Target, a bacterial DUF2130 domain-containing protein: MKELEQAKQEKQASVELAEAKLANELLKTASEKDSAIQDLKAKLEAIETTQKLEISGAVNTVEKERDKLKSSLERADLEKQLGEKALKDKYETQIKDREEQIERLRDLKAKLSTKMVGETLEQHCETEFNRIRATAFPLAYFEKDNDARAGSKGDYIFRDSDSAGTEIVSIMFKMKNENDGTATQA

Starting design, an 88-residue minibinder: SEAEAQAAVNRELMEEALAELQRREPSVTAVVHRVYVEKDDDGDDRIIMEIEMRNDRGDVMEMRPVYPPEDIDHLIYTIRVFFYLVFV

This is the structural model for those sequences.
Amino acid sequence: MKELEQAKQEKQASVELAEAKLANELLKTASEKDSAIQDLKAKLEAIETTQKLEISGAVNTVEKERDKLKSSLERADLEKQLGEKALKDKYETQIKDREEQIERLRDLKAKLSTKMVGETLEQHCETEFNRIRATAFPLAYFEKDNDARAGSKGDYIFRDSDSAGTEIVSIMFKMKNENDGTATQA
Amino acid sequence: SEAEAQAAVNRELMEEALAELQRREPSVTAVVHRVYVEKDDDGDDRIIMEIEMRNDRGDVMEMRPVYPPEDIDHLIYTIRVFFYLVFV
Repeated sequence: MKELEQAKQEKQASVELAEAKLANELLKTASEKDSAIQDLKAKLEAIETTQKLEISGAVNTVEKERDKLKSSLERADLEKQLGEKALKDKYETQIKDREEQIERLRDLKAKLSTKMVGETLEQHCETEFNRIRATAFPLAYFEKDNDARAGSKGDYIFRDSDSAGTEIVSIMFKMKNENDGTATQA
Repeated sequence: SEAEAQAAVNRELMEEALAELQRREPSVTAVVHRVYVEKDDDGDDRIIMEIEMRNDRGDVMEMRPVYPPEDIDHLIYTIRVFFYLVFV
């Protein structure tokens, strides 16, 4: 009776030890899996954080570049508008100054000029140009081309220069009267 | 080319100036016949503008300006002087 009870206790102690070992192995495996899960969760969270920062940084960079380009475009448009107004104002001032010059020339013509009576257009033009030369064209050259090359009858050459002596314009003139019955070619 | 584009602009500017002169002095006509570009001996562009003025006395003045593309304002001034000097 005593030997059977001792063998039963030894078998139960062996079973309990085996169960404890298995329980420890299961706890160890569960702990290792929990640790791996927590490690993967930490890595996923780090990736998500990094990706969010990278996206935010990329969006911010694109928004800054867009805003920079928008401001640059607005400035360029304003500069264009101001430049166009300045150019318009410059030309309007030049037009007004030229209109005043025209009125002075009309006044001078009315005071000094005679109608063409009994003279050729060429003679009239020479006379009137010489009257105003010092006022209107102080550096200009206007003379009949006595070297009438290629039969250029009635040719005059006007040449004007700036103060540096650089020629600004050259004009060849031909003058005639179509009512004159001696006009040579048409 | 840039010179030909400038020549077209200069033609319009001259025609506008001549139209204004003719409004002030209707007995005179002034027209631009052609505008074209040539190169001078140095290879620089020059604009040639052929202009004709007529009055009611039958006088005709044909003018052939040759000038750098940028000098249209001086040409217009010169043309105005000859318009008033001779034809008015």

The site had two parts. The binder's third strand paired with the target's strand from Ser170 to Lys176. The binder's second helix lay against a largely hydrophobic surface that included the target's Ile102, Leu105, Phe129, Ile132, Phe137 and Phe158.

All structures and outcomes here came from computation, and none was measured experimentally. Each step modified the working design, the best so far, and was compared with it. Substituted residues belong to the binder, and their contact partners to the target.

## Step 1: positions 59 and 86

Isoleucine went in place of both Asp59 and Val86. Asp59 had touched the target's Leu121 and hydrogen-bonded to Asn177, while Val86 had packed against Leu121 and Cys125. In silico, affinity declined relative to the working design.

Ile59 touched both old partners but could not make the hydrogen bond, and the binder's Arg57 lost its backbone bond to Asn177. Ile86 moved to His124 and Met175. The end of the paired strand had probably loosened.

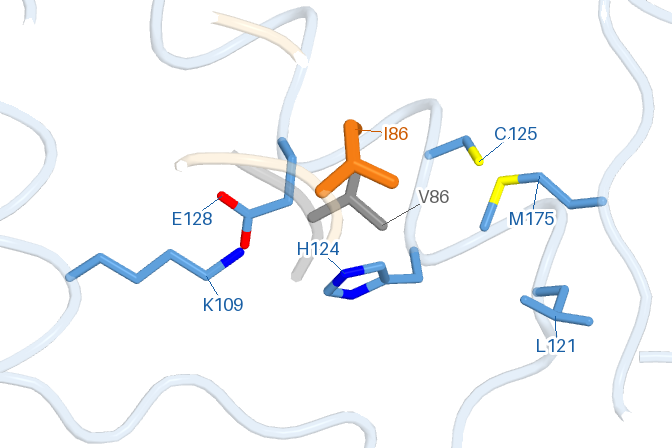
Isoleucine (orange) in place of Val86 (gray), with the target's Leu121, His124, Cys125 and Met175 (blue). Dashes in these pictures mark polar contacts in a single prediction; some don't hold up in repeat predictions, and the text doesn't count them.

## Step 2: positions 59 and 65

Tyrosine went in place of Asp59, the partner of Asn177, and valine in place of Pro65, which had touched Ile171. As far as predicted binding went, the pair was detrimental.

The pose shifted. Val65 kept Ile171, but Tyr59 lay against Leu121 and His124, and both bonds to Asn177 disappeared. Added hydrophobic surface apparently did not replace that polar anchor.

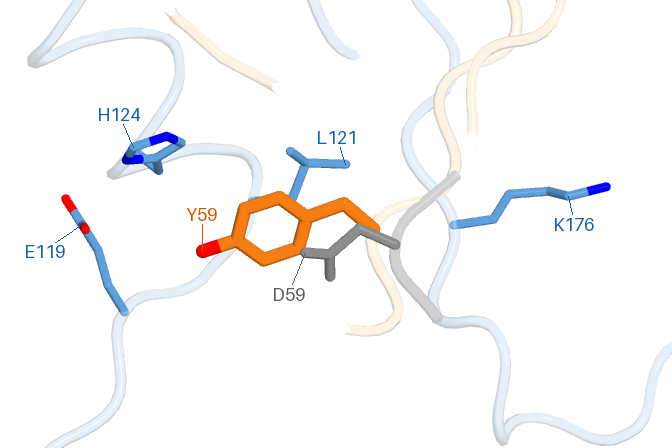
Tyrosine in place of Asp59 near the target's Leu121 and His124, with the old binder overlaid on the new pose.

## Step 3: positions 59 and 85

Methionine went in place of Asp59, and glutamate in place of Leu85, which had packed against Glu128, Phe129 and Ile132. These substitutions were expected to weaken the complex.

In a shifted pose, Met59 touched Leu121 and His124 without bonding to Asn177. Glu85 formed salt bridges with Arg98 and Arg131 but left Phe129. The new ion pairs seemingly could not offset those losses.

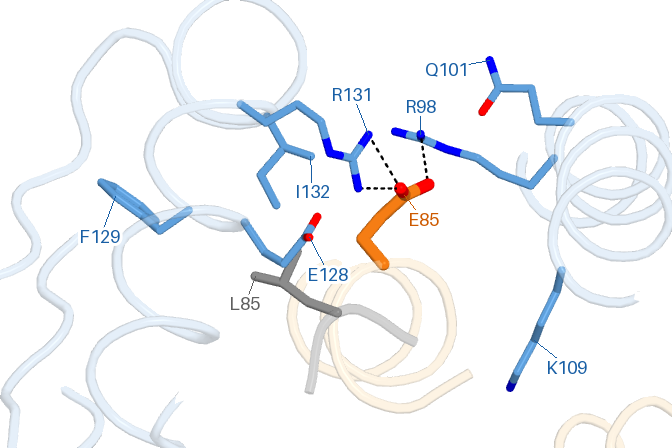
Glutamate in place of Leu85, with the target's Arg98, Phe129, Arg131 and Ile132.

## Step 4: positions 64 and 67

Leucine went in place of Arg64, whose backbone had paired with Met172, and phenylalanine in place of Tyr67, which had touched Val169. Modelled binding improved, and this became the working design.

Leu64 kept the backbone pairing, and Phe67 only grazed Ile168 and Val169. However, the binder's Leu75 now packed against Val169 and Ile171, and its Arg80 formed a salt bridge with Glu99. The benefit may have been indirect, through closer seating of the helix.

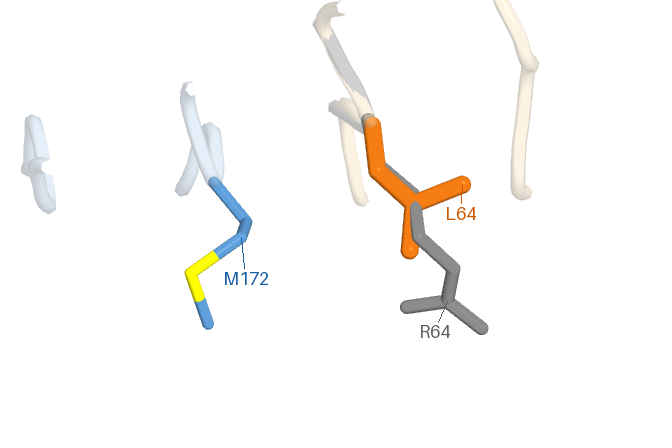
Leucine in place of Arg64, beside the target's Met172.

## Step 5: positions 79 and 85

Glutamate went in place of both Ile79, which had brushed Ile171, and Leu85, which had sat among Leu105, Glu128, Phe129 and Ile132. Computed affinity fell far below that of the working design.

No reliable pose emerged, so new contacts could not be assigned. Two carboxylates on a hydrophobic helix face would plausibly be costly to bury.

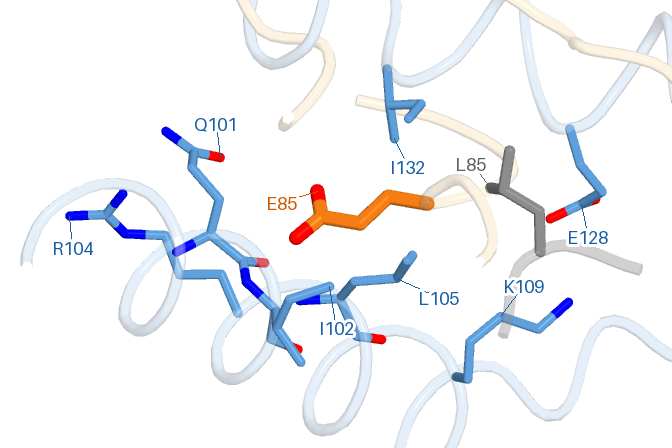
Glutamate in place of Leu85, overlaid on the earlier pose near the target's Leu105, Glu128 and Ile132.

## Step 6: positions 59, 62 and 78

Threonine went in place of Asp59, aspartate in place of Glu62, and histidine in place of Thr78. Glu62 had formed a salt bridge with Lys176, and Thr78 had touched Phe137 and Phe158. For predicted binding, the combination was strongly detrimental.

Asp62 kept the bridge, and His78 even added contacts with Val169 and Asp160. But Thr59 made no bond to Asn177, and the binder's Arg57 and Gly58 lost their backbone bonds to the target. Fraying at the strand end probably outweighed the gains.

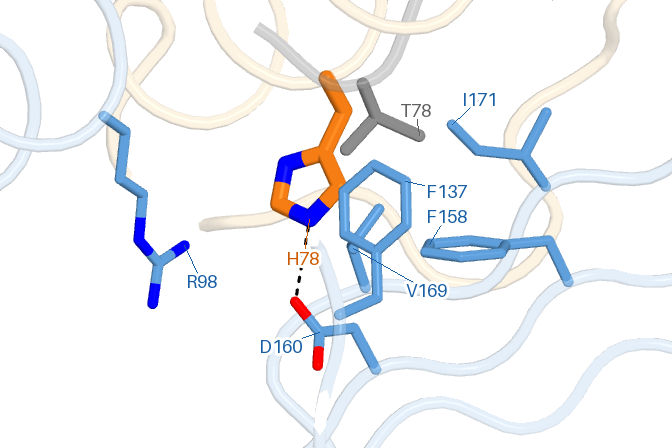
Histidine in place of Thr78, with the target's Phe137, Phe158, Asp160 and Val169.

## Step 7: positions 59, 60 and 62

Histidine went in place of Asp59, asparagine in place of Val60, and tyrosine in place of Glu62. The old residues had engaged Asn177, Glu178 and Lys176. The substitutions were expected to weaken the complex greatly.

His59 touched Met116 and Leu121 but not Asn177, Asn60 lost Glu178, and Tyr62 could form no salt bridge. Backbone pairing at 60 and 62 survived, suggesting that pairing alone was insufficient.

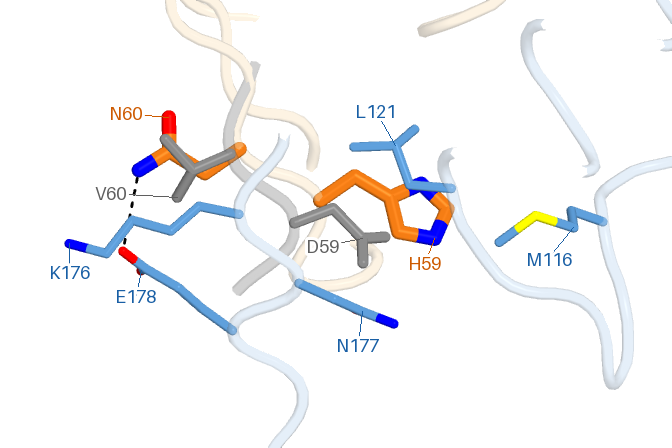
Asparagine in place of Val60 and histidine in place of Asp59, with the target's Met116, Leu121, Lys176 and Asn177.

## Step 8: positions 63, 64 and 74

Isoleucine went in place of Met63, lysine in place of Leu64, and asparagine in place of His74. Met63 had covered Ile171 and Phe173, Leu64 had paired with Met172, and His74 had hydrogen-bonded to Arg98 and Asp160. Modelled binding deteriorated.

Lys64 kept the pairing, but Ile63 lost Ile171 and Asn74 lost Asp160. The shorter side chains at 63 and 74 may have lacked the necessary reach.

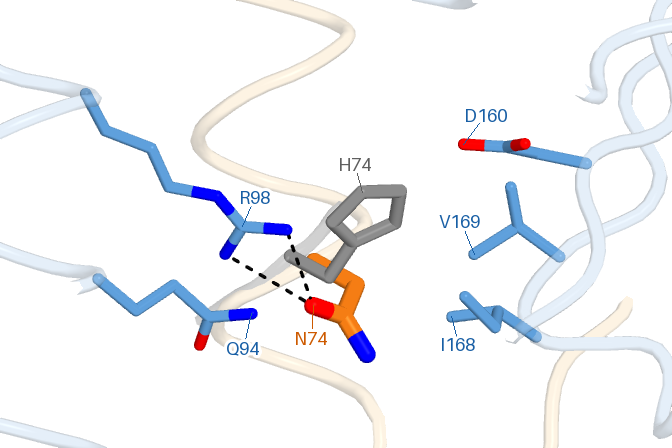
Asparagine in place of His74, with the target's Arg98, Asp160 and Ile168.

## Step 9: positions 59, 60 and 78

Serine went in place of Asp59, threonine in place of Val60, and asparagine in place of Thr78. The first two had held the target's segment from Lys176 to Glu178, and Thr78 had met Phe137 and Phe158. In silico, affinity declined sharply.

All three new residues made only glancing contact, and position 60 lost its backbone pairing. Small polar side chains seemed to loosen both parts of the interface together.

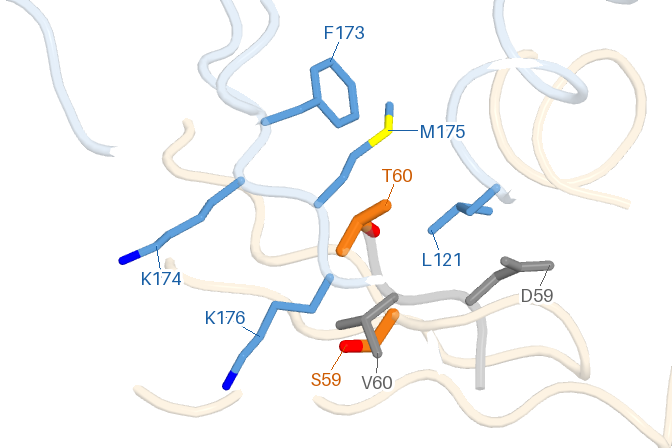
Threonine in place of Val60 and serine in place of Asp59 near the target's Leu121 and Lys176, with the old binder overlaid on the new pose.

## Step 10: positions 63, 77 and 85

Tyrosine went in place of Met63, leucine in place of Tyr77, and glutamine in place of Leu85. Met63 had touched Ile171 and Phe173; Tyr77 had spanned Arg98, Gln101, Ile102 and Phe137; Leu85 had filled the patch around Phe129. The set was highly detrimental to predicted binding.

Tyr63 retained both partners. Leu77 reached only Ile95 and Ile102, and Gln85 bonded to the backbone of Leu105 but left Glu128 and Phe129. Lost packing against the two phenylalanines was a likely cause.

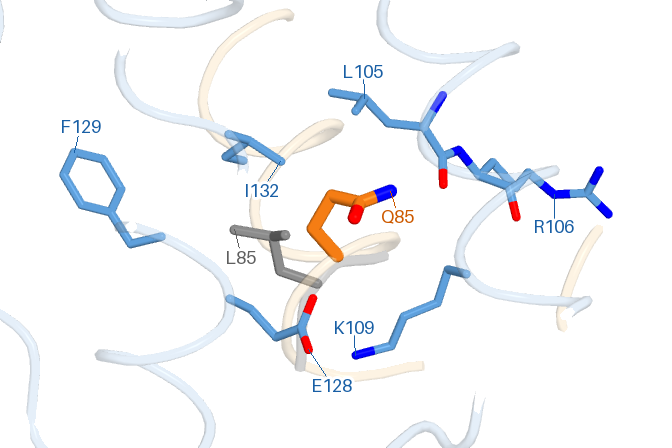
Glutamine in place of Leu85, with the target's Leu105, Phe129 and Ile132.

## Step 11: positions 57 and 77

Glutamate went in place of Arg57, which had made backbone bonds to Asn177 and Asn179, and aspartate in place of Tyr77, the ring lying against Phe137. The pair was expected to weaken the complex.

Glu57 preserved both bonds, whereas Asp77 merely skimmed Ile95 and Arg98. This pointed toward the missing ring, whose broad surface a short carboxylate could not supply.

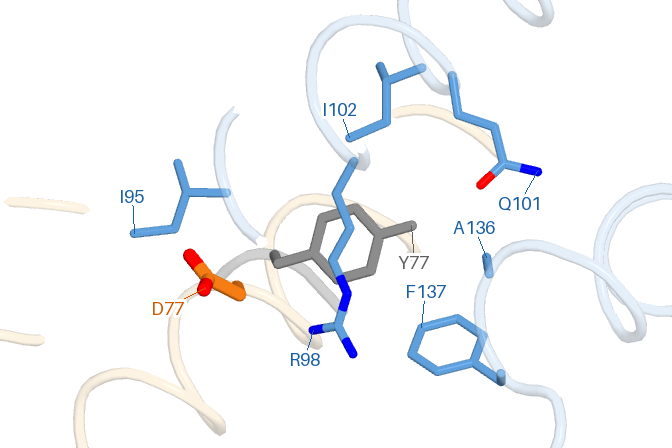
Aspartate in place of Tyr77, with the target's Ile95, Arg98 and Phe137.

## Step 12: positions 74, 85 and 88

Tryptophan went in place of His74, valine in place of Leu85, and aspartate in place of Val88. His74 had bonded to Arg98 and Asp160, Leu85 had reached Phe129, and Val88 had grazed Lys109. Modelled binding deteriorated severely.

Asp88 gained a backbone bond to Lys109, but Trp74 lost both hydrogen bonds and Val85 fell short of Glu128 and Phe129. Side-chain length, as well as hydrophobicity, appeared to matter at 85.

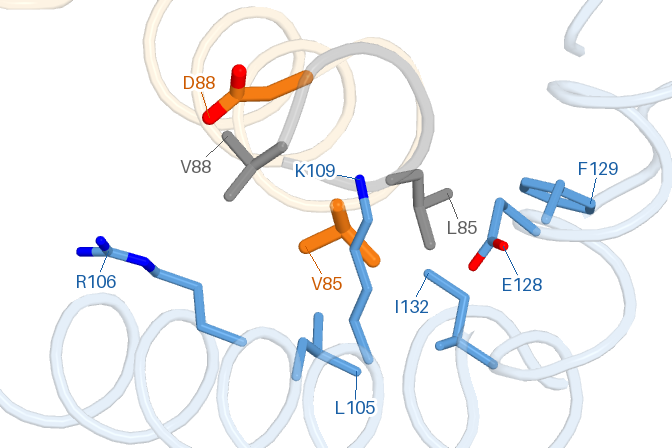
Valine in place of Leu85 and aspartate in place of Val88, with the target's Leu105, Lys109, Phe129 and Ile132.

## Step 13: positions 20, 65 and 73

Arginine went in place of Glu20, and alanine in place of both Pro65 and Asp73. Glu20 had no stable partner, Pro65 had touched Ile171, and Asp73 had brushed Arg98. In silico, affinity improved, and the variant became the working design.

Arg20 and Ala65 made little or no contact, but Ala73 packed against Gln94 and Ile95. The binder's first helix also engaged, with Gln6 bonding to Tyr91 and Val9 touching Glu84 and Leu87. Removing the carboxylate at 73 may have let the target's helix approach, although no substitution was tested alone.

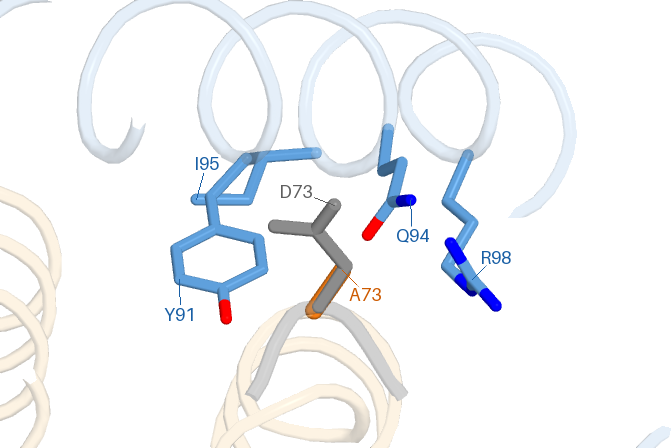
Alanine in place of Asp73 near the target's Gln94 and Ile95, with the old binder overlaid on the new pose.

## Step 14: positions 68, 77 and 80

Alanine went in place of Pro68, isoleucine in place of Tyr77, and histidine in place of Arg80. Their partners had included Ile168, Phe137 and Glu99, respectively. As far as predicted binding went, the trio was detrimental.

Ala68 scarcely reached Ile168, Ile77 lost Phe137, and His80 kept Ile102 but lost the salt bridge. Once more, a smaller residue at 77 seemed unable to span the site.

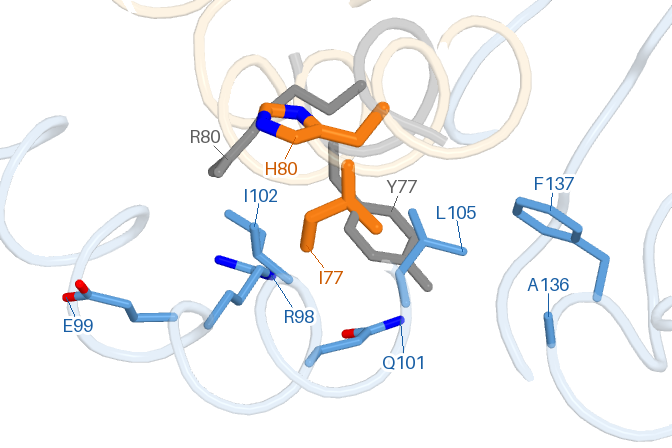
Isoleucine in place of Tyr77 and histidine in place of Arg80, with the target's Glu99, Ile102 and Phe137.

## Step 15: positions 5 and 81

Glutamate went in place of Ala5, which had grazed Glu84, and threonine in place of Val81, which had touched Leu105 and Phe137. The pair was expected to leave the complex essentially unchanged, and it was not carried forward.

Glu5 touched Lys80. Thr81 kept both partners, probably because threonine closely matches valine in shape.

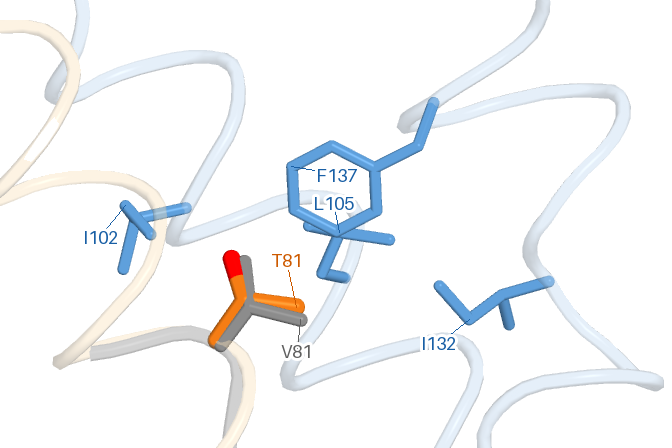
Threonine in place of Val81, with the target's Leu105 and Phe137.

## Step 16: positions 8, 68 and 84

Arginine went in place of Ala8, and leucine in place of both Pro68 and Tyr84. Ala8 had lacked a lasting contact, Pro68 had touched Ile168, and Tyr84 had lain against Ile102 and Arg106. Modelled binding improved, and all three were kept.

Arg8 formed a salt bridge with the target's Glu84, despite the nearby positive Lys80. Leu68 hardly touched Ile168, while Leu84 settled against Leu105, Arg106 and Lys109. The new ion pair and the repacked helix could both have contributed.

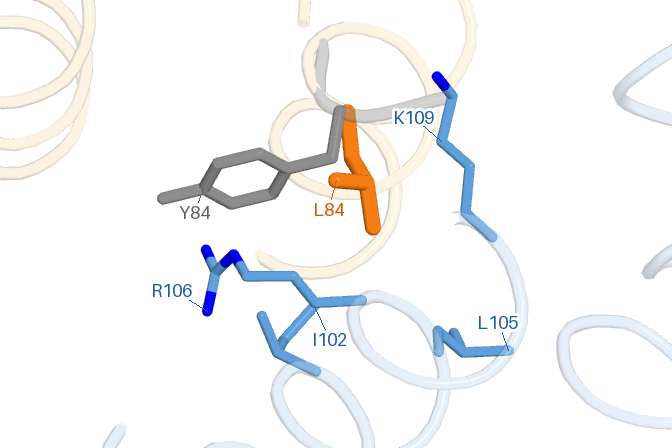
Leucine in place of Tyr84, with the target's Leu105, Arg106 and Lys109.

## The resulting design

The best design combined steps 4, 13 and 16. It was predicted to bind far better than the start, with a confidently modelled interface.

Final sequence: SEAEAQARVNRELMEEALARLQRREPSVTAVVHRVYVEKDDDGDDRIIMEIEMRNDRGDVMEMLAVFLPEDIAHLIYTIRVFFLLVFV

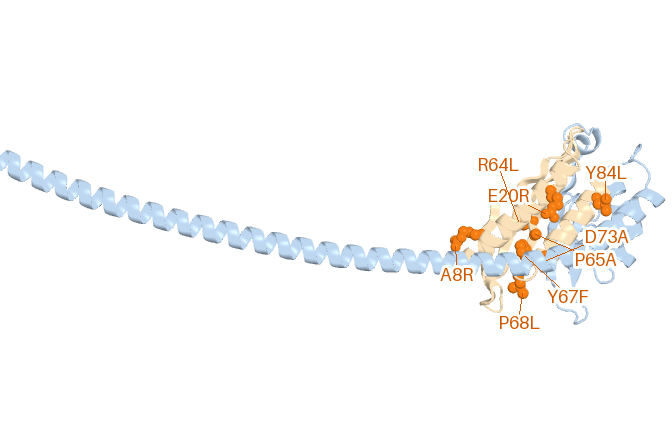
The final complex, with the target pale blue, the binder pale orange and side chains differing from the start as orange spheres.

## What the target wanted

Along the binder's strand, the predictions favored intact backbone pairing, Asp59 bonded to the target's Asn177, Val60 and an acidic residue at 62 beside Lys176, and methionines at 61 and 63 over Phe173.

On the binder's second helix, they favored a large ring at 77 reaching the target's Phe137, Phe82 in the aromatic cluster, and leucine at 85 against Phe129 and Ile132. His74 and Arg80 supplied polar links to Asp160 and Glu99, Thr78 fitted against Phe137 and Phe158, and position 81 tolerated threonine. Alanine at 73, leucine at 64 and 84, phenylalanine at 67 and arginine at 8 accompanied predicted gains, as did engagement of the first helix around the target's Tyr91.

The predictions disfavored replacing Asp59 or Thr78, shrinking Tyr77, and putting a short, polar or charged side chain at 85. Because substitutions always came in groups, these recurring patterns were firmer evidence than any single step.